Designing a helical minibinder against cyanobacterial ClpS

The site on ClpS, the adapter protein of the ATP-dependent Clp protease, poses a mixed chemical problem. Its helices present methionines and branched hydrocarbon side chains alongside glutamates and other polar groups. A binder has to cover the greasy surface without stranding those polar groups away from water.

Target sequence: MSTSISTIEKPSVSTVRKIAPRYRVLLHNDDFNSMEYVVEALIETVPSLTAPQAIDIMMQTHNTGIGLVIVCEMEHAEFYCEGLKGKGLTSTIEPEE

Starting binder, 70 residues: DKELKKIAAKILRLLIKLYMFAYYLEKEVENSNDEDSKKEYKYLIDIIKEIIEILEELYQKVTKKIKASQ

This is the structural model for those sequences.
Amino acid sequence: MSTSISTIEKPSVSTVRKIAPRYRVLLHNDDFNSMEYVVEALIETVPSLTAPQAIDIMMQTHNTGIGLVIVCEMEHAEFYCEGLKGKGLTSTIEPEE
Amino acid sequence: DKELKKIAAKILRLLIKLYMFAYYLEKEVENSNDEDSKKEYKYLIDIIKEIIEILEELYQKVTKKIKASQ
């Protein structure tokens, strides 16, 4: 890392670091994909998800129409969203705020 | 590899069914006023959770083996 000055920034109240915006990756219910396929797609696309977490997301999506997959920075959120779409699922991203 | 993927899919299908079953039994415990029925449901829930733990461990081992062969 050749831009070391930004990495030695003082952690003081007078210094404000820009925080990378966070995005919600959302999964929307569909009638075409089996529950097993949805869980497999989640685990394959988002490696940080465990099987229990993926099952919970699938059940939330099935029962309420929408499930929260993960919250992360924009580049990863776009990557996961496109990965889920590529597997035939309906996914969107939105700013966390 | 094909066979490992089939085994993983079967394990995952069982896990989904067991999670759903436990979920509905937990709702029955919350909604019941009958203490004998609650005890029976809690006993079943405990058994299901033990099976889930075993299957989750097996699923992790099978999927890890699949990834190592790719």
């Amino acid at each position: 890392m050749s831009t070391s000055i930004s990495t030695i920034e003082k952690p003081s109240v007078s210094t404000v670091r820009k925080i990378a915006p966070r995005y919600r990756v959302l999964l929307h219910n569909d009638d075409f994909n089996s529950m097993e396929y949805v869980v497999e797609a989640l685990i394959e696309t988002v490696p940080s998800l465990t099987a229990p977490q993926a099952i919970d997301i699938m059940m939330q999506t099935h029962n309420t129409g929408i499930g929260l997959v993960i919250v992360c920075e924009m580049e990863h959120a776009e990557f996961y969203c496109e990965g889920l779409k590529g597997k035939g699922l309906t996914s969107t991203i939105e700013p966390e705020e | 590899d094909k066979e490992l993927k089939k085994i993983a899919a079967k394990i995952l299908r069982l896990l989904i069914k067991l999670y759903m079953f436990a979920y509905y039994l937990e709702k029955e415990v919350e909604n019941s006023n009958d203490e004998d029925s609650k005890k029976e449901y809690k006993y079943l829930i405990d058994i299901i959770k033990e099976i889930i733990e075993i299957l989750e461990e097996l699923y992790q081992k099978v999927t890890k083996k699949i990834k190592a062969s790719q």

Every structure and binding outcome here comes from computation, and none has been measured.

In the starting model, the binder's first helix lays Leu12, Ile16, Tyr19, Met20 and Tyr23 across the site, while its Arg13 pairs with target Glu36. From the second helix, Glu56 and Tyr59 reach target Pro52 and Ala51, respectively. All swaps are in the binder, and each mutant is made from and compared with the working design, the best one so far.

1. Upon Glu56→Asn, the complex is predicted to form about as readily. The shorter, neutral side chain rests against target Pro52 just as the glutamate does, which suggests that this contact needs no charge. The working design keeps Glu56.

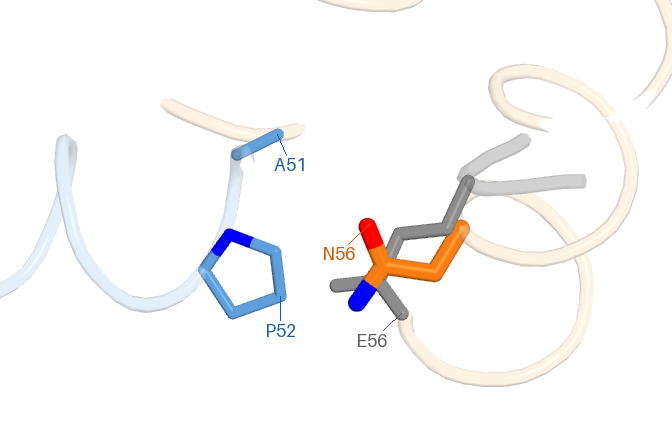
Glu56→Asn beside target Ala51 and Pro52, with the old side chain in gray, the new one in orange and target residues in blue. Each close-up shows one of several predicted models, with close polar atoms joined by dashes; the text goes by what most predictions agree on, which may be fewer bonds.

2. For the Glu40→Ser mutant, predicted binding is essentially unchanged. The binder's Glu40, in the second helix, has no lasting contact to lose. The mutant cannot be placed reliably on the target, so there is little more to read, and the swap is not kept.

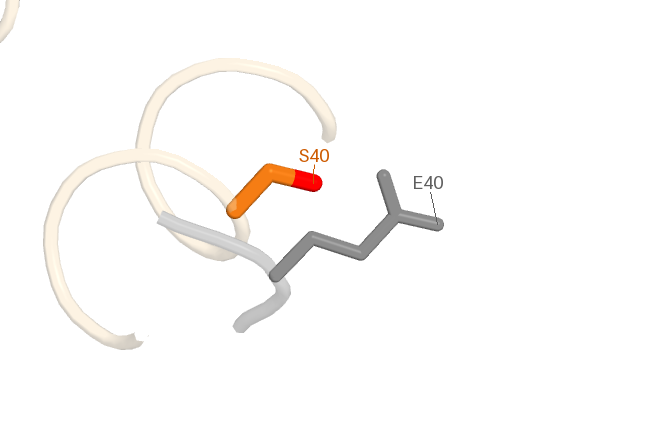
Glu40→Ser, with no target residue near enough to draw.

3. The binder bearing Ala9→Gly/Glu56→Arg/Tyr59→Leu is predicted to engage the target less tightly than the working design. The original residues graze target Glu40 and touch target Pro52 and Ala51, respectively, but the mutant's placement is uncertain. Glycine may loosen the first helix, or the other swaps may disturb the second helix's foothold. All three are dropped.

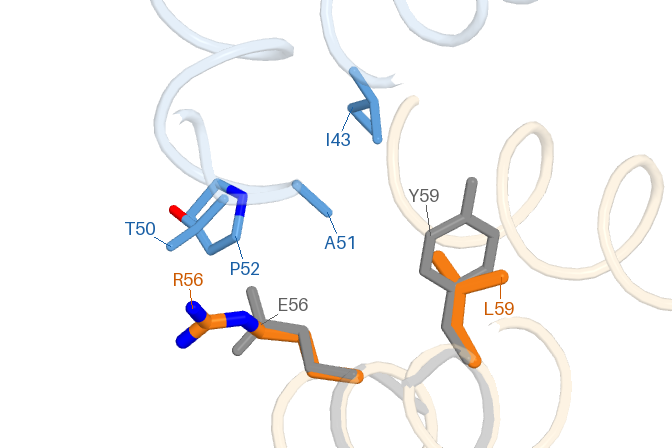
Glu56→Arg/Tyr59→Leu, laid onto the earlier design's pose near target Ile43, Thr50, Ala51 and Pro52.

4. Upon Tyr23→Asp, the modelled complex forms more readily. Aspartate still touches target Met59, and the binder's Tyr19, one helical turn away, now reaches that methionine too. An acid is no natural partner for methionine, so I suspect the benefit comes from removing a bulky ring and letting the helix settle. This becomes the working design.

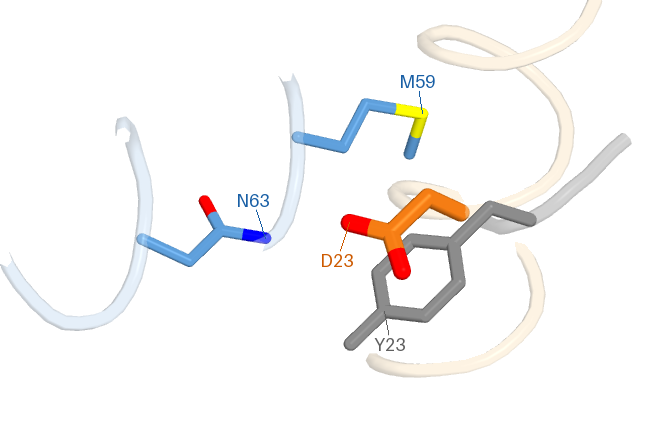
Tyr23→Asp near target Met59 and Asn63.

5. For the Ile7→Leu/Val29→Ile/Gln60→Glu mutant, binding is predicted to improve. None of these positions holds a steady contact with the target before or after, so the interface offers no explanation. An effect on the binder's own fold is possible, and all three swaps are carried forward.

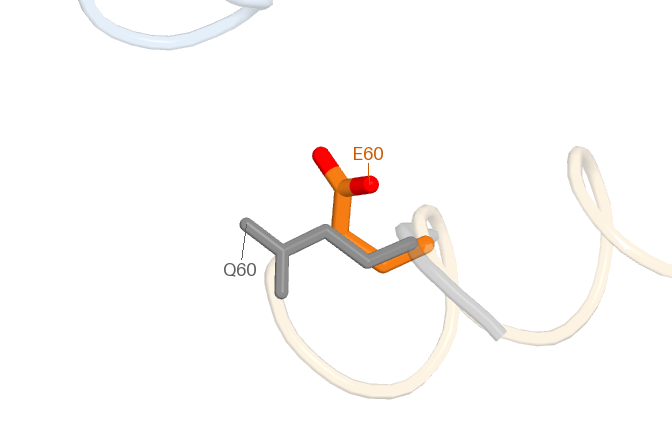
Gln60→Glu, with no target residue within drawing range.

6. The binder bearing Lys2→Glu is expected to engage the target about as tightly as the working design. Neither side chain makes lasting contact from the start of the first helix, which probably explains why reversing the charge matters so little. Lys2 stays.

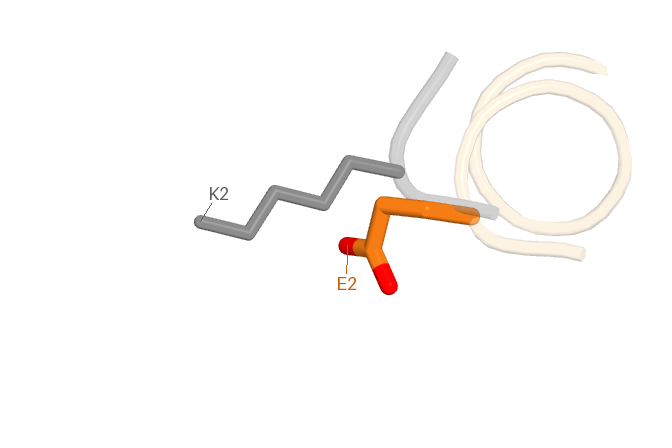
Lys2→Glu, with no target residue close enough to show.

7. Upon Arg13→Ile/Lys27→Phe, the complex is predicted to form far less readily. Arg13 had a salt bridge to target Glu36, and Lys27 a hydrogen bond to target Asn63. The binder now sits differently, with Ile13 against target Glu36, Val39 and Ile55, and Phe27 making no steady contact. The added greasy contact apparently cannot replace the polar anchors, though their separate worth is unknown. Both swaps are rejected.

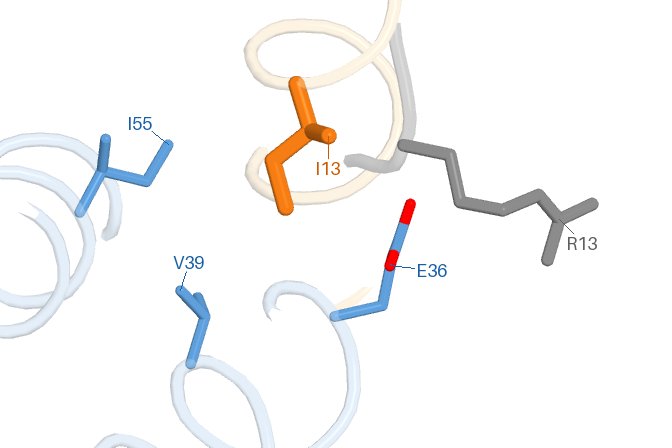
Arg13→Ile beside target Glu36, Val39 and Ile55.

8. For the Leu15→Gln/Ser37→Ile mutant, predicted binding deteriorates sharply. Leu15 only brushes target Ile55, glutamine brushes that residue and target Ala51, and position 37 stays off the interface. Farther along, Tyr19 loses target Met59 and Lys27 loses target Asn63. This pair alone cannot tell us which swap is responsible, and neither is kept.

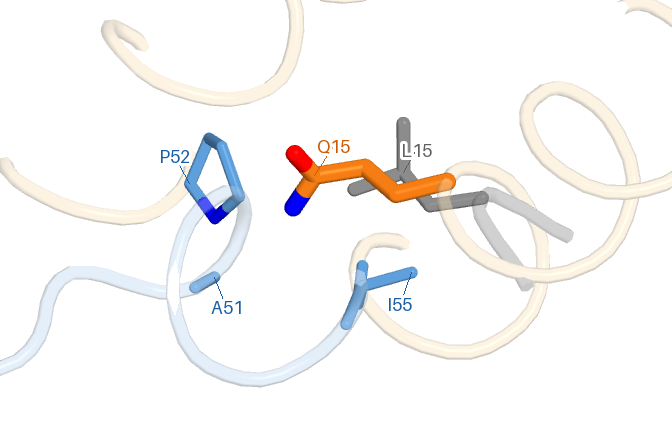
Leu15→Gln near target Ala51, Pro52 and Ile55.

9. The binder bearing Leu15→Gln alone is predicted to engage the target far less tightly than the working design. The model finds no dependable placement, but this swap evidently suffices for a large loss. Despite its light touch on target Ile55, leucine may seal the edge of the hydrophobic interface or support the binder's fold, jobs that suit a polar amide poorly. Leu15 is retained.

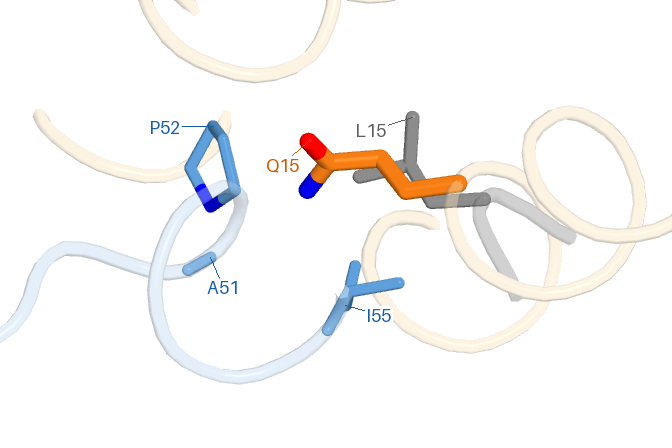
Leu15→Gln as a single swap, with target Ala51, Pro52 and Ile55.

10. Upon Ile11→Leu, the modelled complex forms about as readily. One hydrophobic isomer replaces another in the first helix, and neither contacts the target consistently. The working design stays as it is.

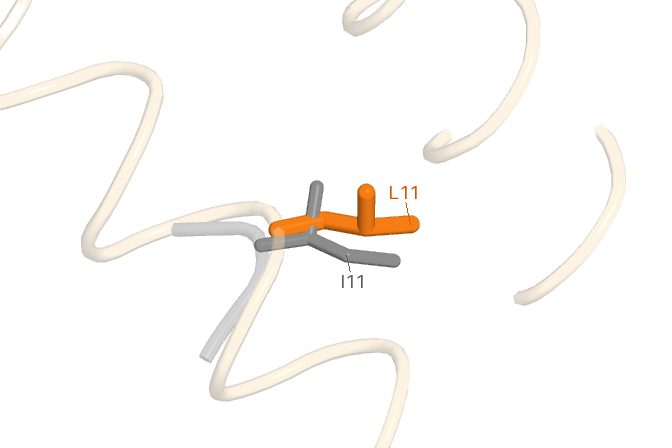
Ile11→Leu, with no target residue near enough to include.

11. For the Leu12→Phe mutant, binding is predicted to deteriorate greatly. Leucine sits against target Val39, whereas the phenylalanine mutant has no reliable docked position. Both are hydrophobic, so the likely problem is shape, with a larger, rigid ring failing to fit. The swap is discarded.

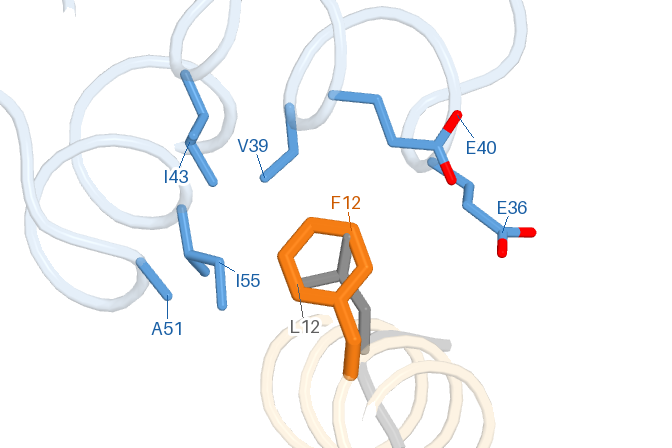
Leu12→Phe among target Glu36, Val39, Glu40, Ile43, Ala51 and Ile55.

12. The binder bearing Ile52→Lys/Glu56→Asp is expected to engage the target less tightly than the working design. Position 52 stays off the target and Asp56 still meets target Pro52, yet Tyr19 loses target Met59 and Lys27 loses target Asn63. Replacing a hydrophobic residue with lysine might disturb how the binder's helices pack, but the aspartate could also contribute. Neither is adopted.

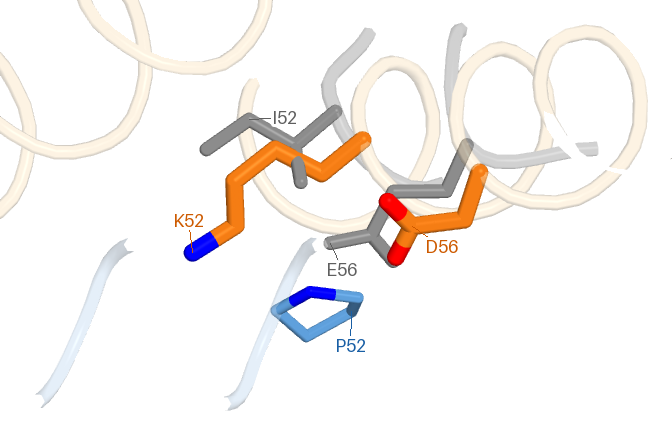
Ile52→Lys/Glu56→Asp, with target Pro52.

13. Upon Leu14→Ala/Ile16→Val, the complex is predicted to form far more readily. Position 14 has no steady target contact either way. Valine, one carbon smaller than isoleucine, keeps the same partners: target Met35, Glu36, Val39 and Ile55. Around it, Arg13 gains a salt bridge to target Glu40, Lys17 gains one to target Glu36, and Met20 reaches target Met58. A smaller central residue may let the helix seat more closely, although Ala14 could share the credit. Both swaps enter the working design.

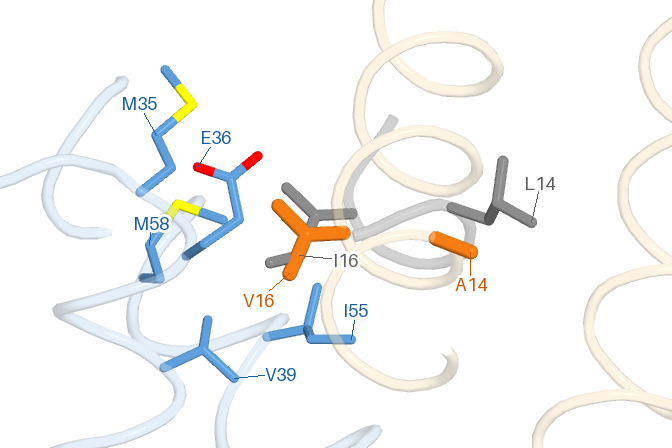
Leu14→Ala/Ile16→Val, with target Met35, Glu36, Val39, Ile55 and Met58.

14. For the Val16→Ile/Glu56→Asn/Ser69→Leu mutant, predicted binding falls steeply. The restored isoleucine misses target Met35, Asn56 only skims target Pro52, and position 69 remains off the interface. Both new salt bridges disappear, as does Leu12's contact with target Glu40. Since Asn56 was tolerated earlier, I suspect position 16, without being able to exclude the others. The swaps are dropped.

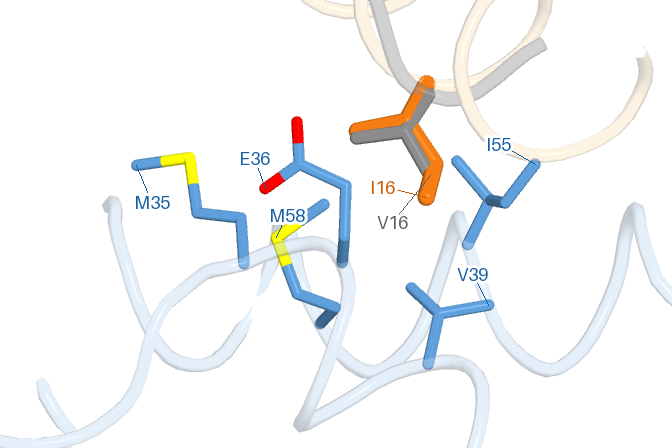
Val16→Ile against target Met35, Glu36, Val39, Ile55 and Met58.

15. The binder bearing Leu15→Gln/Val16→Ile/Glu56→Asn is predicted to engage the target much less tightly than the working design. Positions 16 and 56 keep their partners, and Gln15 grazes target Ala51, Pro52 and Ile55. Both salt bridges are lost again, along with Tyr19's contact with target Met59. Gln15 has already been costly alone, so the loss cannot be pinned on isoleucine. Nothing is kept.

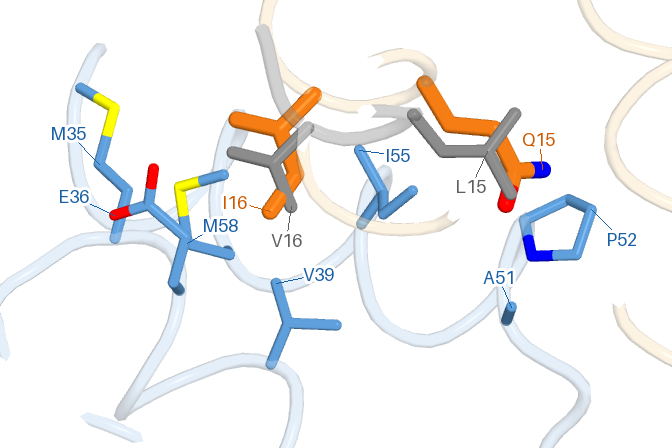
Leu15→Gln/Val16→Ile, with target Met35, Glu36, Val39, Ala51, Pro52, Ile55 and Met58.

16. Upon Leu15→Gln alone, now with Val16 in place, the modelled complex forms far less readily. Glutamine lightly touches target Ala51 and Ile55, while Tyr19 loses target Met59 and Met20 loses target Met58. The salt bridges survive, so the cost seems to lie in hydrophobic packing farther along the helix. Leu15 again stays.

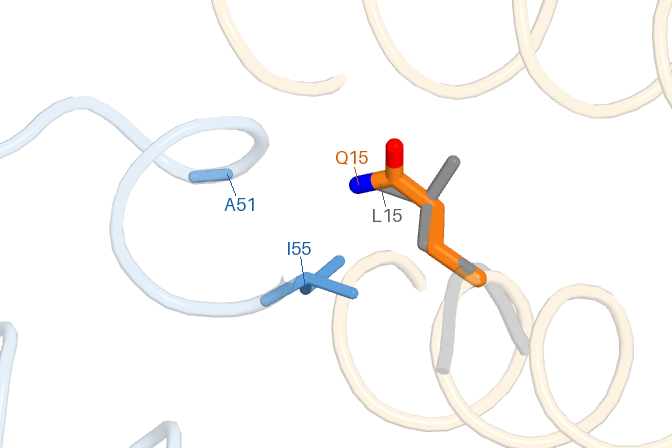
Leu15→Gln beside target Ala51 and Ile55.

17. For the Val16→Ile/Ser37→Ile mutant, binding is predicted to deteriorate markedly. Ile16 touches the same residues as valine, and position 37 has no steady target contact. Yet both salt bridges vanish, and Leu12 leaves target Glu40. Every return to isoleucine at 16 has lost these bridges, which points to its extra bulk, although that swap is never tested alone. The working design stands.

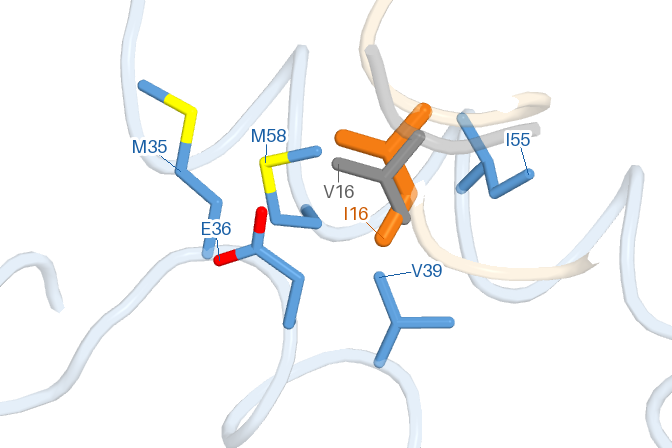
Val16→Ile near target Met35, Glu36, Val39, Ile55 and Met58.

The best design overall is mutant 13, which carries Ile7→Leu/Leu14→Ala/Ile16→Val/Tyr23→Asp/Val29→Ile/Gln60→Glu. It is predicted to bind far better than the starting design, and its interface is modelled with confidence.

Final binder: DKELKKLAAKILRALVKLYMFADYLEKEIENSNDEDSKKEYKYLIDIIKEIIEILEELYEKVTKKIKASQ

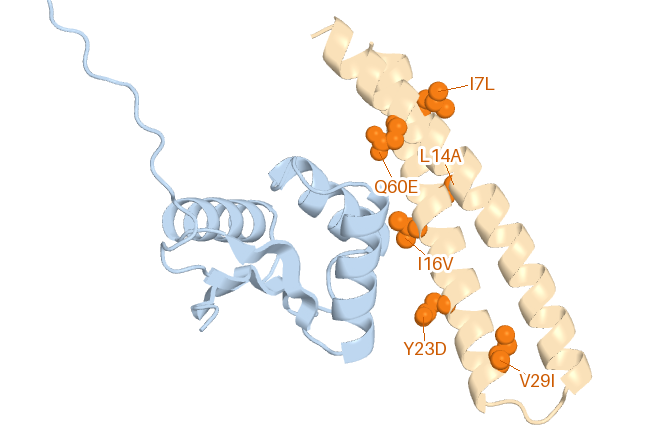
The whole final complex, with the target in pale blue, the binder in pale orange and side chains that differ from the start as orange spheres.

For this target, the predictions favor a closely fitted hydrophobic stripe on the binder's first helix. Leu12 covers target Val39, Glu40 and Ile43, and a compact Val16 sits among target Met35, Glu36, Val39 and Ile55. Tyr19 and Met20 extend the stripe over target Ile55 and methionines 35, 58 and 59, while Leu15 matters more than its slight contact suggests. Position 23 does better with aspartate than with tyrosine.

Around the stripe, the models favor long, basic side chains: Arg13 for target Glu40, Lys17 for target Glu36 and Lys27 for target Asn63. The second helix adds Tyr59 against target Ala51 and Glu56 against target Pro52, where charge seems dispensable. The predictions argue against phenylalanine at 12, glutamine at 15, making 13 and 27 hydrophobic together and, probably, even one carbon more than valine at 16.